Scientist: The target is a nucleotide modification associated domain-containing protein from the Bacteroidota/Chlorobiota group, possibly a single domain of it. Its binding site consists mostly of loops, with some helix and strand.

The target sequence is: MSDRFFLCSTWPLCKTAGGRQAVLKSALPPFVNGMSRREPDLEHPRPAITASSRGRNFAPRLLPGDTVLYTTTKGRWGEVRAPHWRLLGALVVRETFGTHEAAARDYRQRGHRLPSNLVVDGNAPLPVPLTLHHGRLHTDEWDAVCRERAAACGAVAVCEAYAVDLFAPPVLTQDLMLAVFGTVPNTRTPPEISEAQADRLLDLARPASDWRRAA

The starting minibinder, 93 residues long, is: MDDRIVDDAVELALELRRRYDGRTLAVHAVVEALRALRPEYRRYPRADLKKLARVVLYFLRTRTAEEVKEALRRTDPFDLYEEIIDRIIGGPR

The two are predicted to dock like this:
Amino acid sequence: MSDRFFLCSTWPLCKTAGGRQAVLKSALPPFVNGMSRREPDLEHPRPAITASSRGRNFAPRLLPGDTVLYTTTKGRWGEVRAPHWRLLGALVVRETFGTHEAAARDYRQRGHRLPSNLVVDGNAPLPVPLTLHHGRLHTDEWDAVCRERAAACGAVAVCEAYAVDLFAPPVLTQDLMLAVFGTVPNTRTPPEISEAQADRLLDLARPASDWRRAA
Amino acid sequence: MDDRIVDDAVELALELRRRYDGRTLAVHAVVEALRALRPEYRRYPRADLKKLARVVLYFLRTRTAEEVKEALRRTDPFDLYEEIIDRIIGGPR
């Protein structure tokens, strides 16, 4: 089993006005990924990482035992006015597949529902009102892009999730990112990070689970 | 909203929150547990039960079960849901 750690980011639903309306109307987690093929689908207990994001530069490189920490892209949320990130959770890769179809067969054999980002028959994209395009009349162009990306690179890493918080995720300030990494990491090609660095971020999720001590 | 479903949601949230270790999945678990608990709760849209569960789980971060139940007797969970989302997201209005 691999023991590498990676830092990745995703675009949260609450980043746009449309997505904020989707959150309110459908009681969605504010920080879930904003797209109709959620990448990754962190509401699923076994999220999948696909090549829909970052193409061949990430998903095909993942091995069982790899851990991927997910943050938001940079934004401003809540009472923290300075630009910052939010720690969404960690995914541990359990199995890898060369096609979306192979991954979907594995989910089905285990009796699991498919995460929204698997582009296979019987797994329609989420409807527009549940996405950052809330209030728009159509977004069929995006699912055509998703189909093309799945055909171009079918790599799928099926994961187990832990420390996921899509409602009020811990704040990662610029000062913290500098302290942990020496720089603000560029996640366009998700960097490998050390176990110690990953642990420093994940410790934020552990204290958050005991809110009474923080009051 | 009926005081009974609020009380049930608080108790289920306490139990199920421990199983999920802070995961967002606790919301879905509370919703389905409520719908399984009493047939009359199935009359609520799942979105409404999700809002209730999110409010309950949010307040349980800093309050006891009895404090949450008492607060929700006086204030509509749906009004609180919007205030909580506004606090969490912030940003332009």
């Amino acid at each position: 089993m691999s023991d590498r750690f990676f830092l990745c980011s995703t675009w949260p639903l609450c980043k746009t006005a449309g997505g904020r309306q989707a959150v309110l109307k459908s009681a969605l987690p504010p920080f879930v990924n904003g797209m109709s093929r959620r990448e990754p689908d962190l509401e699923h207990p076994r999220p999948a990482i696909t090549a829909s994001s970052r193409g061949r530069n990430f998903a095909p490189r993942l091995l069982p035992g790899d851990t991927v920490l997910y943050t938001t892209t940079k934004g401003r949320w809540g009472e923290v006015r300075a630009p910052h990130w939010r720690l969404l959770g960690a995914l541990v890769v359990r199995e890898t597949f060369g096609t979306h179809e192979a991954a979907a067969r594995d989910y089905r054999q285990r009796g699991h529902r498919l995460p929204s980002n698997l582009v296979v028959d019987g797994n329609a994209p989420l409807p527009v009102p549940l996405t950052l395009h809330h209030g728009r009349l159509h977004t069929d162009e995006w699912d055509a892009v998703c189909r093309e990306r799945a055909a171009a690179c079918g790599a799928v890493a099926v994961c187990e999730a832990y420390a996921v918080d899509l409602f009020a995720p811990p704040v990662l300030t610029q000062d913290l990112m500098l302290a942990v990494f020496g720089t603000v990491p560029n996640t366009r090609t998700p960097p490998e990070i050390s176990e110690a660095q990953a642990d420093r971020l994940l410790d934020l999720a552990r204290p958050a689970s005991d809110w009474r001590r923080a009051a | 909203m009926d005081d009974r479903i609020v009380d049930d949601a608080v108790e289920l949230a306490l139990e199920l929150r421990r199983r999920y270790d802070g995961r967002t999945l606790a919301v879905h678990a509370v919703v389905e547990a409520l719908r399984a608990l009493r047939p009359e709760y199935r009359r609520y849209p799942r979105a409404d039960l999700k809002k209730l569960a999110r409010v309950v789980l949010y307040f349980l971060r800093t309050r006891t079960a009895e404090e949450v139940k008492e607060a929700l007797r006086r204030t509509d969970p749906f009004d609180l849901y919007e205030e909580i989302i506004d606090r969490i997201i912030g940003g332009p209005r």

Colleague: Every structure and binding effect here is inferred by computation, not measured.

Scientist: In a binder loop, D21 has no lasting target contact and G22 only brushes the target's V164. Is it true that D21R+G22S is predicted to bind more poorly than the start?

Colleague: No, it is predicted to bind more strongly. R21 rests against target Y162 and forms a backbone hydrogen bond with A163, while S22 meets V164. That pairing may secure the loop, though this variant cannot separate the substitutions. It becomes the template, the best design so far, on which variants are built.

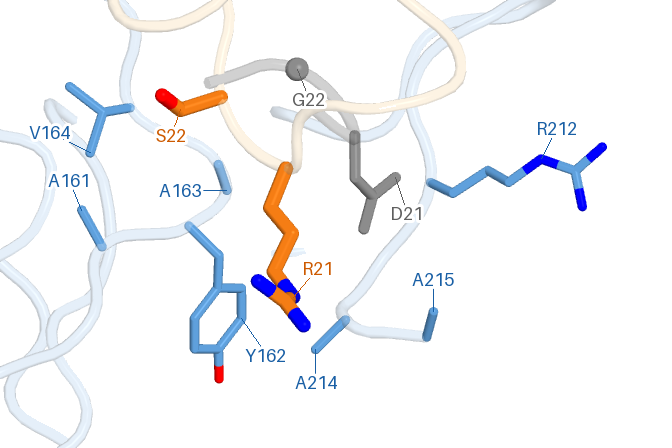
D21R+G22S near target Y162, A163 and V164, with old side chains gray, new ones orange and target residues blue. Throughout, dashed lines are the polar contacts of just the one model drawn; some don't hold up in repeat predictions, and the text doesn't count them.

Scientist: Binder T24, in helix 2, touches target E43. Would T24M be expected to bind less well than the template?

Colleague: Yes, it is predicted to bind more weakly. Methionine contacts target P29 and L166 instead, and binder R54 loses its salt bridge to E43. A short, polar side chain may fit better here, so threonine stays.

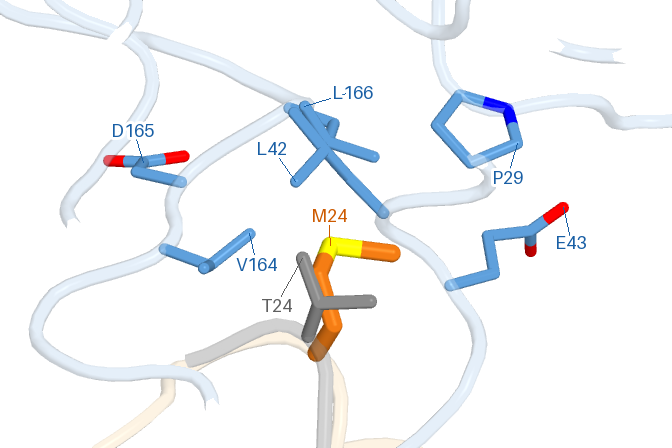
T24M with target P29, E43 and L166.

Scientist: In helix 6, binder I89 lies against target C14, R20, P30 and F31. Is I89L predicted to be a stronger or weaker binder?

Colleague: Neither, it is about on par. Leucine keeps C14 and R20 and trades P30 and F31 for L24. This patch seems to accept either aliphatic shape, and the template stands.

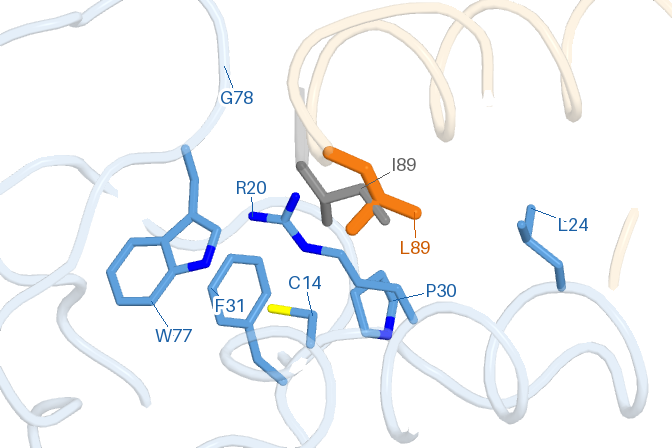
I89L with target C14, R20, L24, P30 and F31.

Scientist: The binder's loop residue G90 shares a backbone hydrogen bond with target G78. Does G90H show enhanced predicted affinity?

Colleague: No, comparable, so it is not kept. Histidine leans on target R20, while binder I89 takes over the bond to G78, which may even things out.

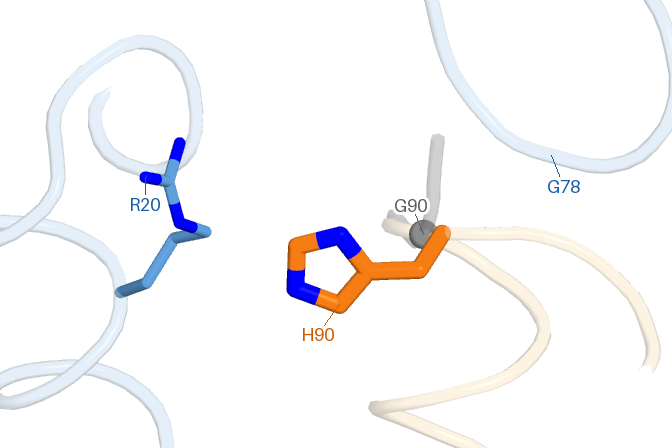
G90H with target R20 and G78.

Scientist: Binder S22 sits against target V164. How would you sort S22M: stronger, weaker or no change?

Colleague: No change is predicted, and serine stays. Methionine still touches V164. Binder R21 and R23 lose backbone hydrogen bonds to the target, perhaps offset by new hydrogen bonds from binder K51 and Y81.

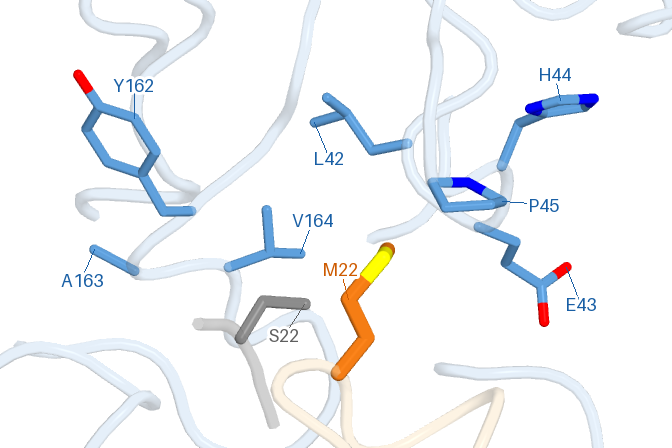
S22M with target Y162, A163 and V164.

Scientist: Binder L60, in helix 4, only grazes target D210. Is it true that L60I is modelled as binding more poorly?

Colleague: Yes, so leucine remains. Isoleucine makes no lasting target contact, and the contacts don't explain the loss. Its branching near the backbone may suit the helix less well.

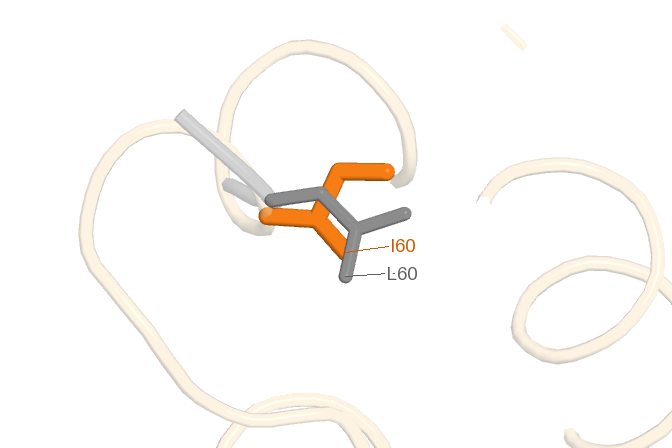
L60I, with no target residue close enough to draw.

Scientist: Binder Y20, in a loop, has no regular target partner. R54, in helix 4, hydrogen-bonds to target A27's backbone, touches P29 and F167, and forms a salt bridge with E43. Would Y20F+R54K be expected to bind less well?

Colleague: Yes, it is predicted to bind much more weakly, and both are dropped. The binder shifts, K54 retains only target F167, and F20 just brushes W211. Lysine may be unable to replace arginine's broad, hydrogen-bonding tip, but Y20F could also contribute.

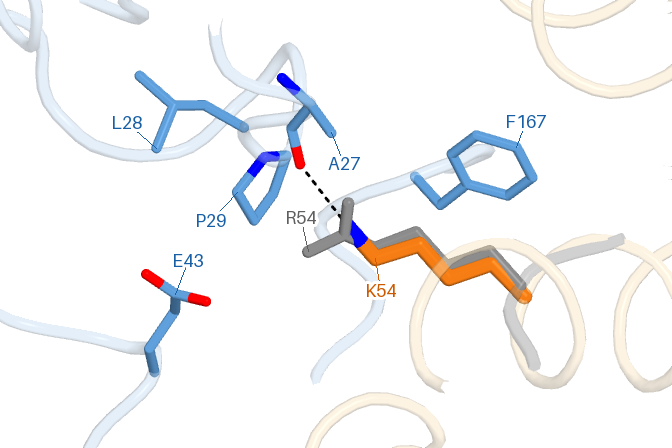
R54K with target A27, P29, E43 and F167.

Scientist: Binder R23, in helix 2, pairs backbones with target V164, forms a salt bridge with D165 and touches W211. Is R23F predicted to be stronger or weaker?

Colleague: Far stronger, and it joins the template. Phenylalanine keeps the backbone bond and lies against target D165 and F167, while binder T24 gains a hydrogen bond to L166's backbone. Aromatic packing beside F167 is probably worth more than the salt bridge.

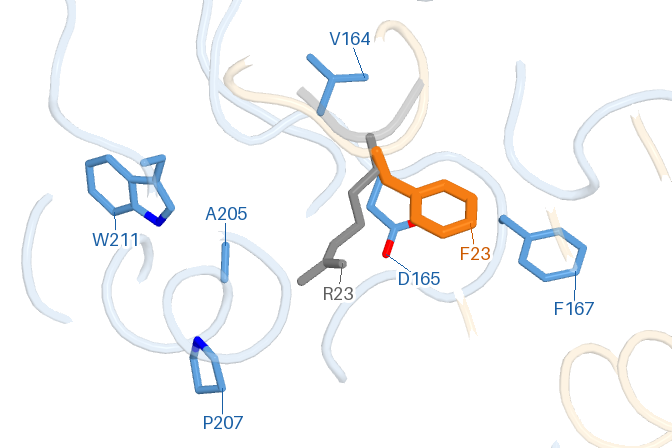
R23F with target V164, D165, F167 and W211.

Scientist: Binder E82, in helix 6, scarcely reaches target L24. Does E82F enhance the computed affinity?

Colleague: No, it is comparable, and glutamate stays. Phenylalanine does settle against L24, and binder R21 gains a salt bridge with target E160, but these contacts may be too peripheral to matter.

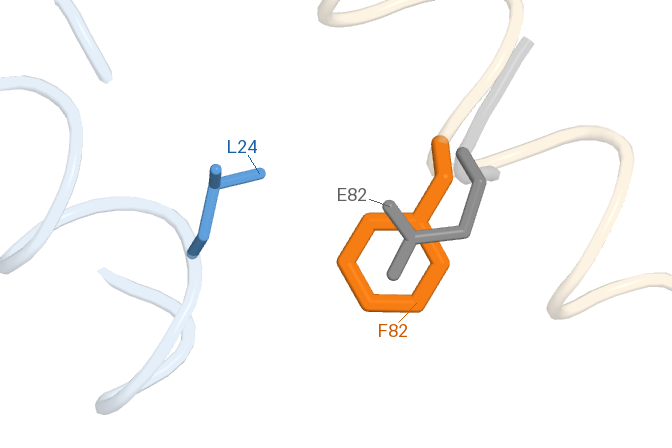
E82F with target L24.

Scientist: Binder S22 touches target V164, while R54 bonds to A27's backbone and contacts F167. Where does S22G+R54F fall: stronger, weaker or no change?

Colleague: No change is predicted, so the template holds. The binder shifts, with G22 skimming target A163 and V164. Target F167 keeps its contact with position 54 and gains binder V27, but loses Y58 and Y81. The substitutions could each be neutral, or could cancel.

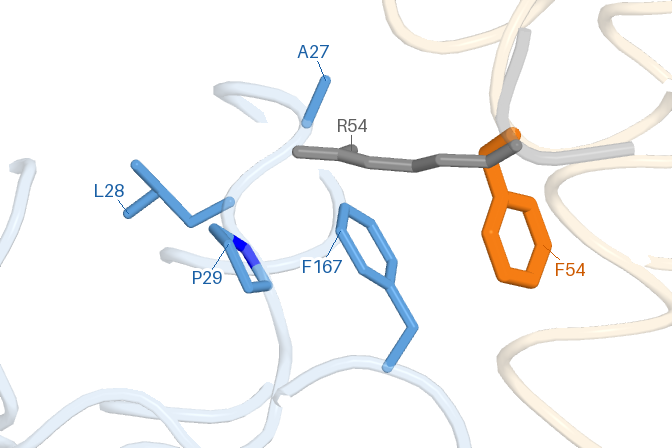
R54F with target A27, P29 and F167.

Scientist: Binder E83, in helix 6, makes no persistent target contact. Is it true that E83Q is expected to bind more poorly?

Colleague: No, comparable binding is expected, and it is set aside. Glutamine has no steady partner either, so this charge probably matters little.

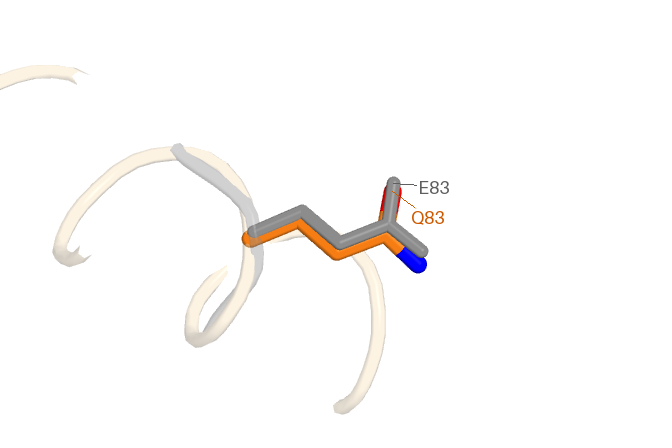
E83Q, with no target residue near enough to show.

Scientist: S22G alone removes the binder side chain that rests on target V164. Would it be expected to bind more poorly?

Colleague: No, it is predicted to bind better, and glycine returns to the template. It only skims target A163 and V164, while binder H28 gains a hydrogen bond to E43. Glycine's flexibility may ease the neighboring backbone pairing. This suggests that R54F cancels glycine's benefit, and that D21R accounts for the gain in D21R+G22S.

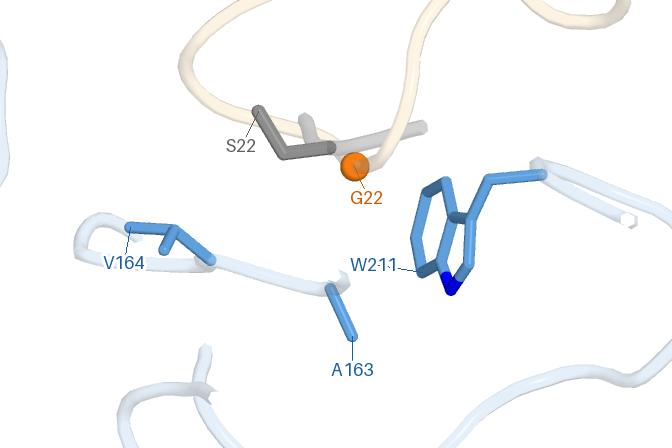
S22G with target A163, V164 and W211.

Scientist: Binder R21 touches target Y162 and bonds to the backbones of A161 and A163. Binder F23 pairs with V164 and contacts D165 and F167. Is R21M+F23Y predicted to be stronger or weaker?

Colleague: Weaker, so neither is kept. M21 retains Y162 and backbone pairing but loses the A161 bond, and Y23 contacts target A208 in place of F167. Either the missing arginine or the added hydroxyl could be responsible.

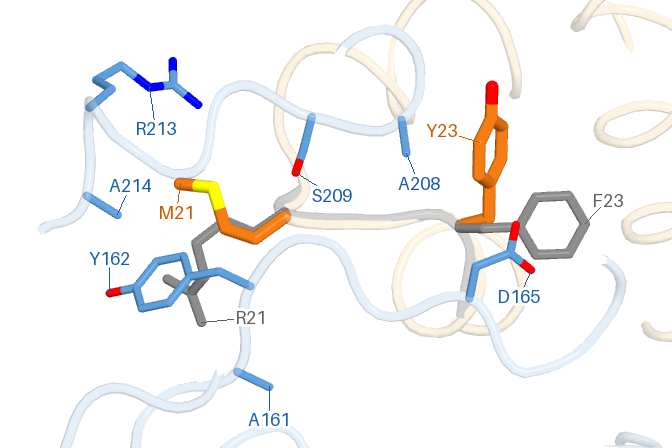
R21M+F23Y with target A161, Y162, D165 and A208.

Scientist: Binder I89 contacts target C14, R20 and P30, and the binder's terminal R93 puts a like charge near R20. Does I89V+R93K show enhanced predicted affinity?

Colleague: No, comparable, leaving the template unchanged. Valine keeps that packing but loses a backbone hydrogen bond to R20, and lysine grazes target R81. A smaller aliphatic residue seems adequate at 89, at least in this combination.

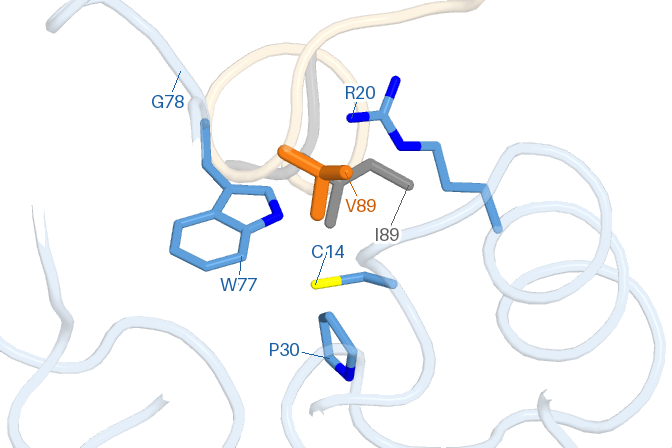
I89V with target C14, R20 and P30.

Scientist: Binder L14, in helix 1, has no sustained target contact. Which bin does L14E belong in: stronger, weaker or no change?

Colleague: No change in predicted binding, and leucine stays. Glutamate doesn't engage the target either, which is probably why.

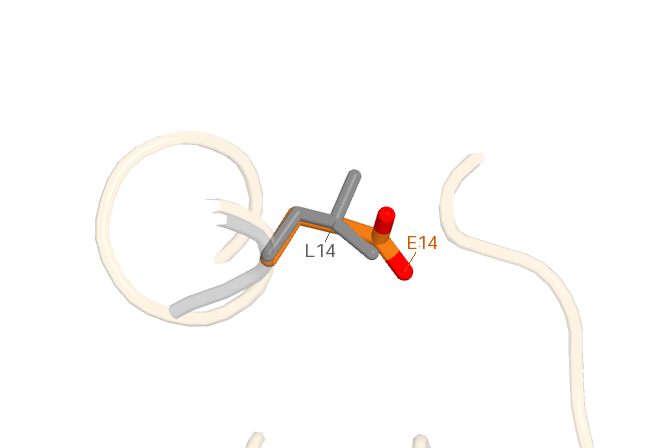
L14E, with no target residue close enough to appear.

Scientist: In helix 6, binder I88 nestles against target F31, F167 and A168 and pairs backbones with G78. Would I88R be expected to bind less well?

Colleague: Yes, it is predicted to bind far more weakly, so isoleucine stays. Arginine keeps G78 and A168 but loses both phenylalanines. A charged side chain is likely a poor match for this hydrophobic patch.

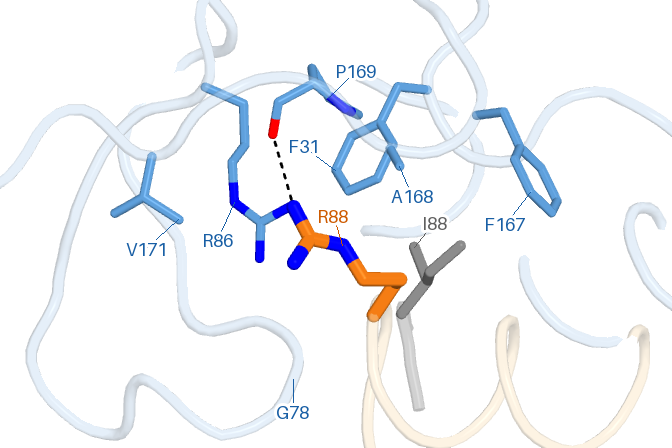
I88R with target F31, G78, F167 and A168.

Scientist: Which design ranks highest overall?

Colleague: The one carrying D21R+R23F, with the original glycine at 22. It is predicted to bind far better than the start, through a confidently modelled interface.

Its sequence is: MDDRIVDDAVELALELRRRYRGFTLAVHAVVEALRALRPEYRRYPRADLKKLARVVLYFLRTRTAEEVKEALRRTDPFDLYEEIIDRIIGGPR

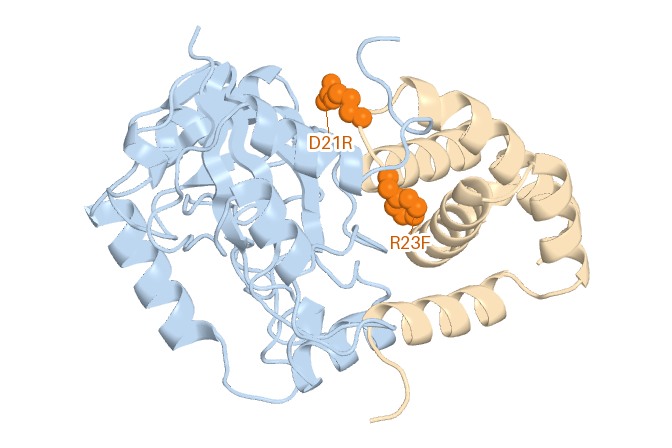
The final complex, with the target pale blue, the binder pale orange and the D21R and R23F side chains as orange spheres.

Scientist: What does this target want from a binder?

Colleague: The predictions favor enclosing target F167 with binder F23, R54, Y58, Y81, I84, I85 and I88, with hydrophobic side chains especially valuable at 23 and 88. They also favor backbone pairing along target A163 and V164, supported by arginine at 21, flexible glycine at 22 and compact threonine at 24. Arginine appears preferable at 54, where it bonds to target A27, while position 89 accepts several aliphatic residues.

They disfavor arginine at 23 or 88, methionine at 24, isoleucine at 60, and the pairs Y20F+R54K and R21M+F23Y. Extra packing from positions 82 and 90 brings no predicted gain.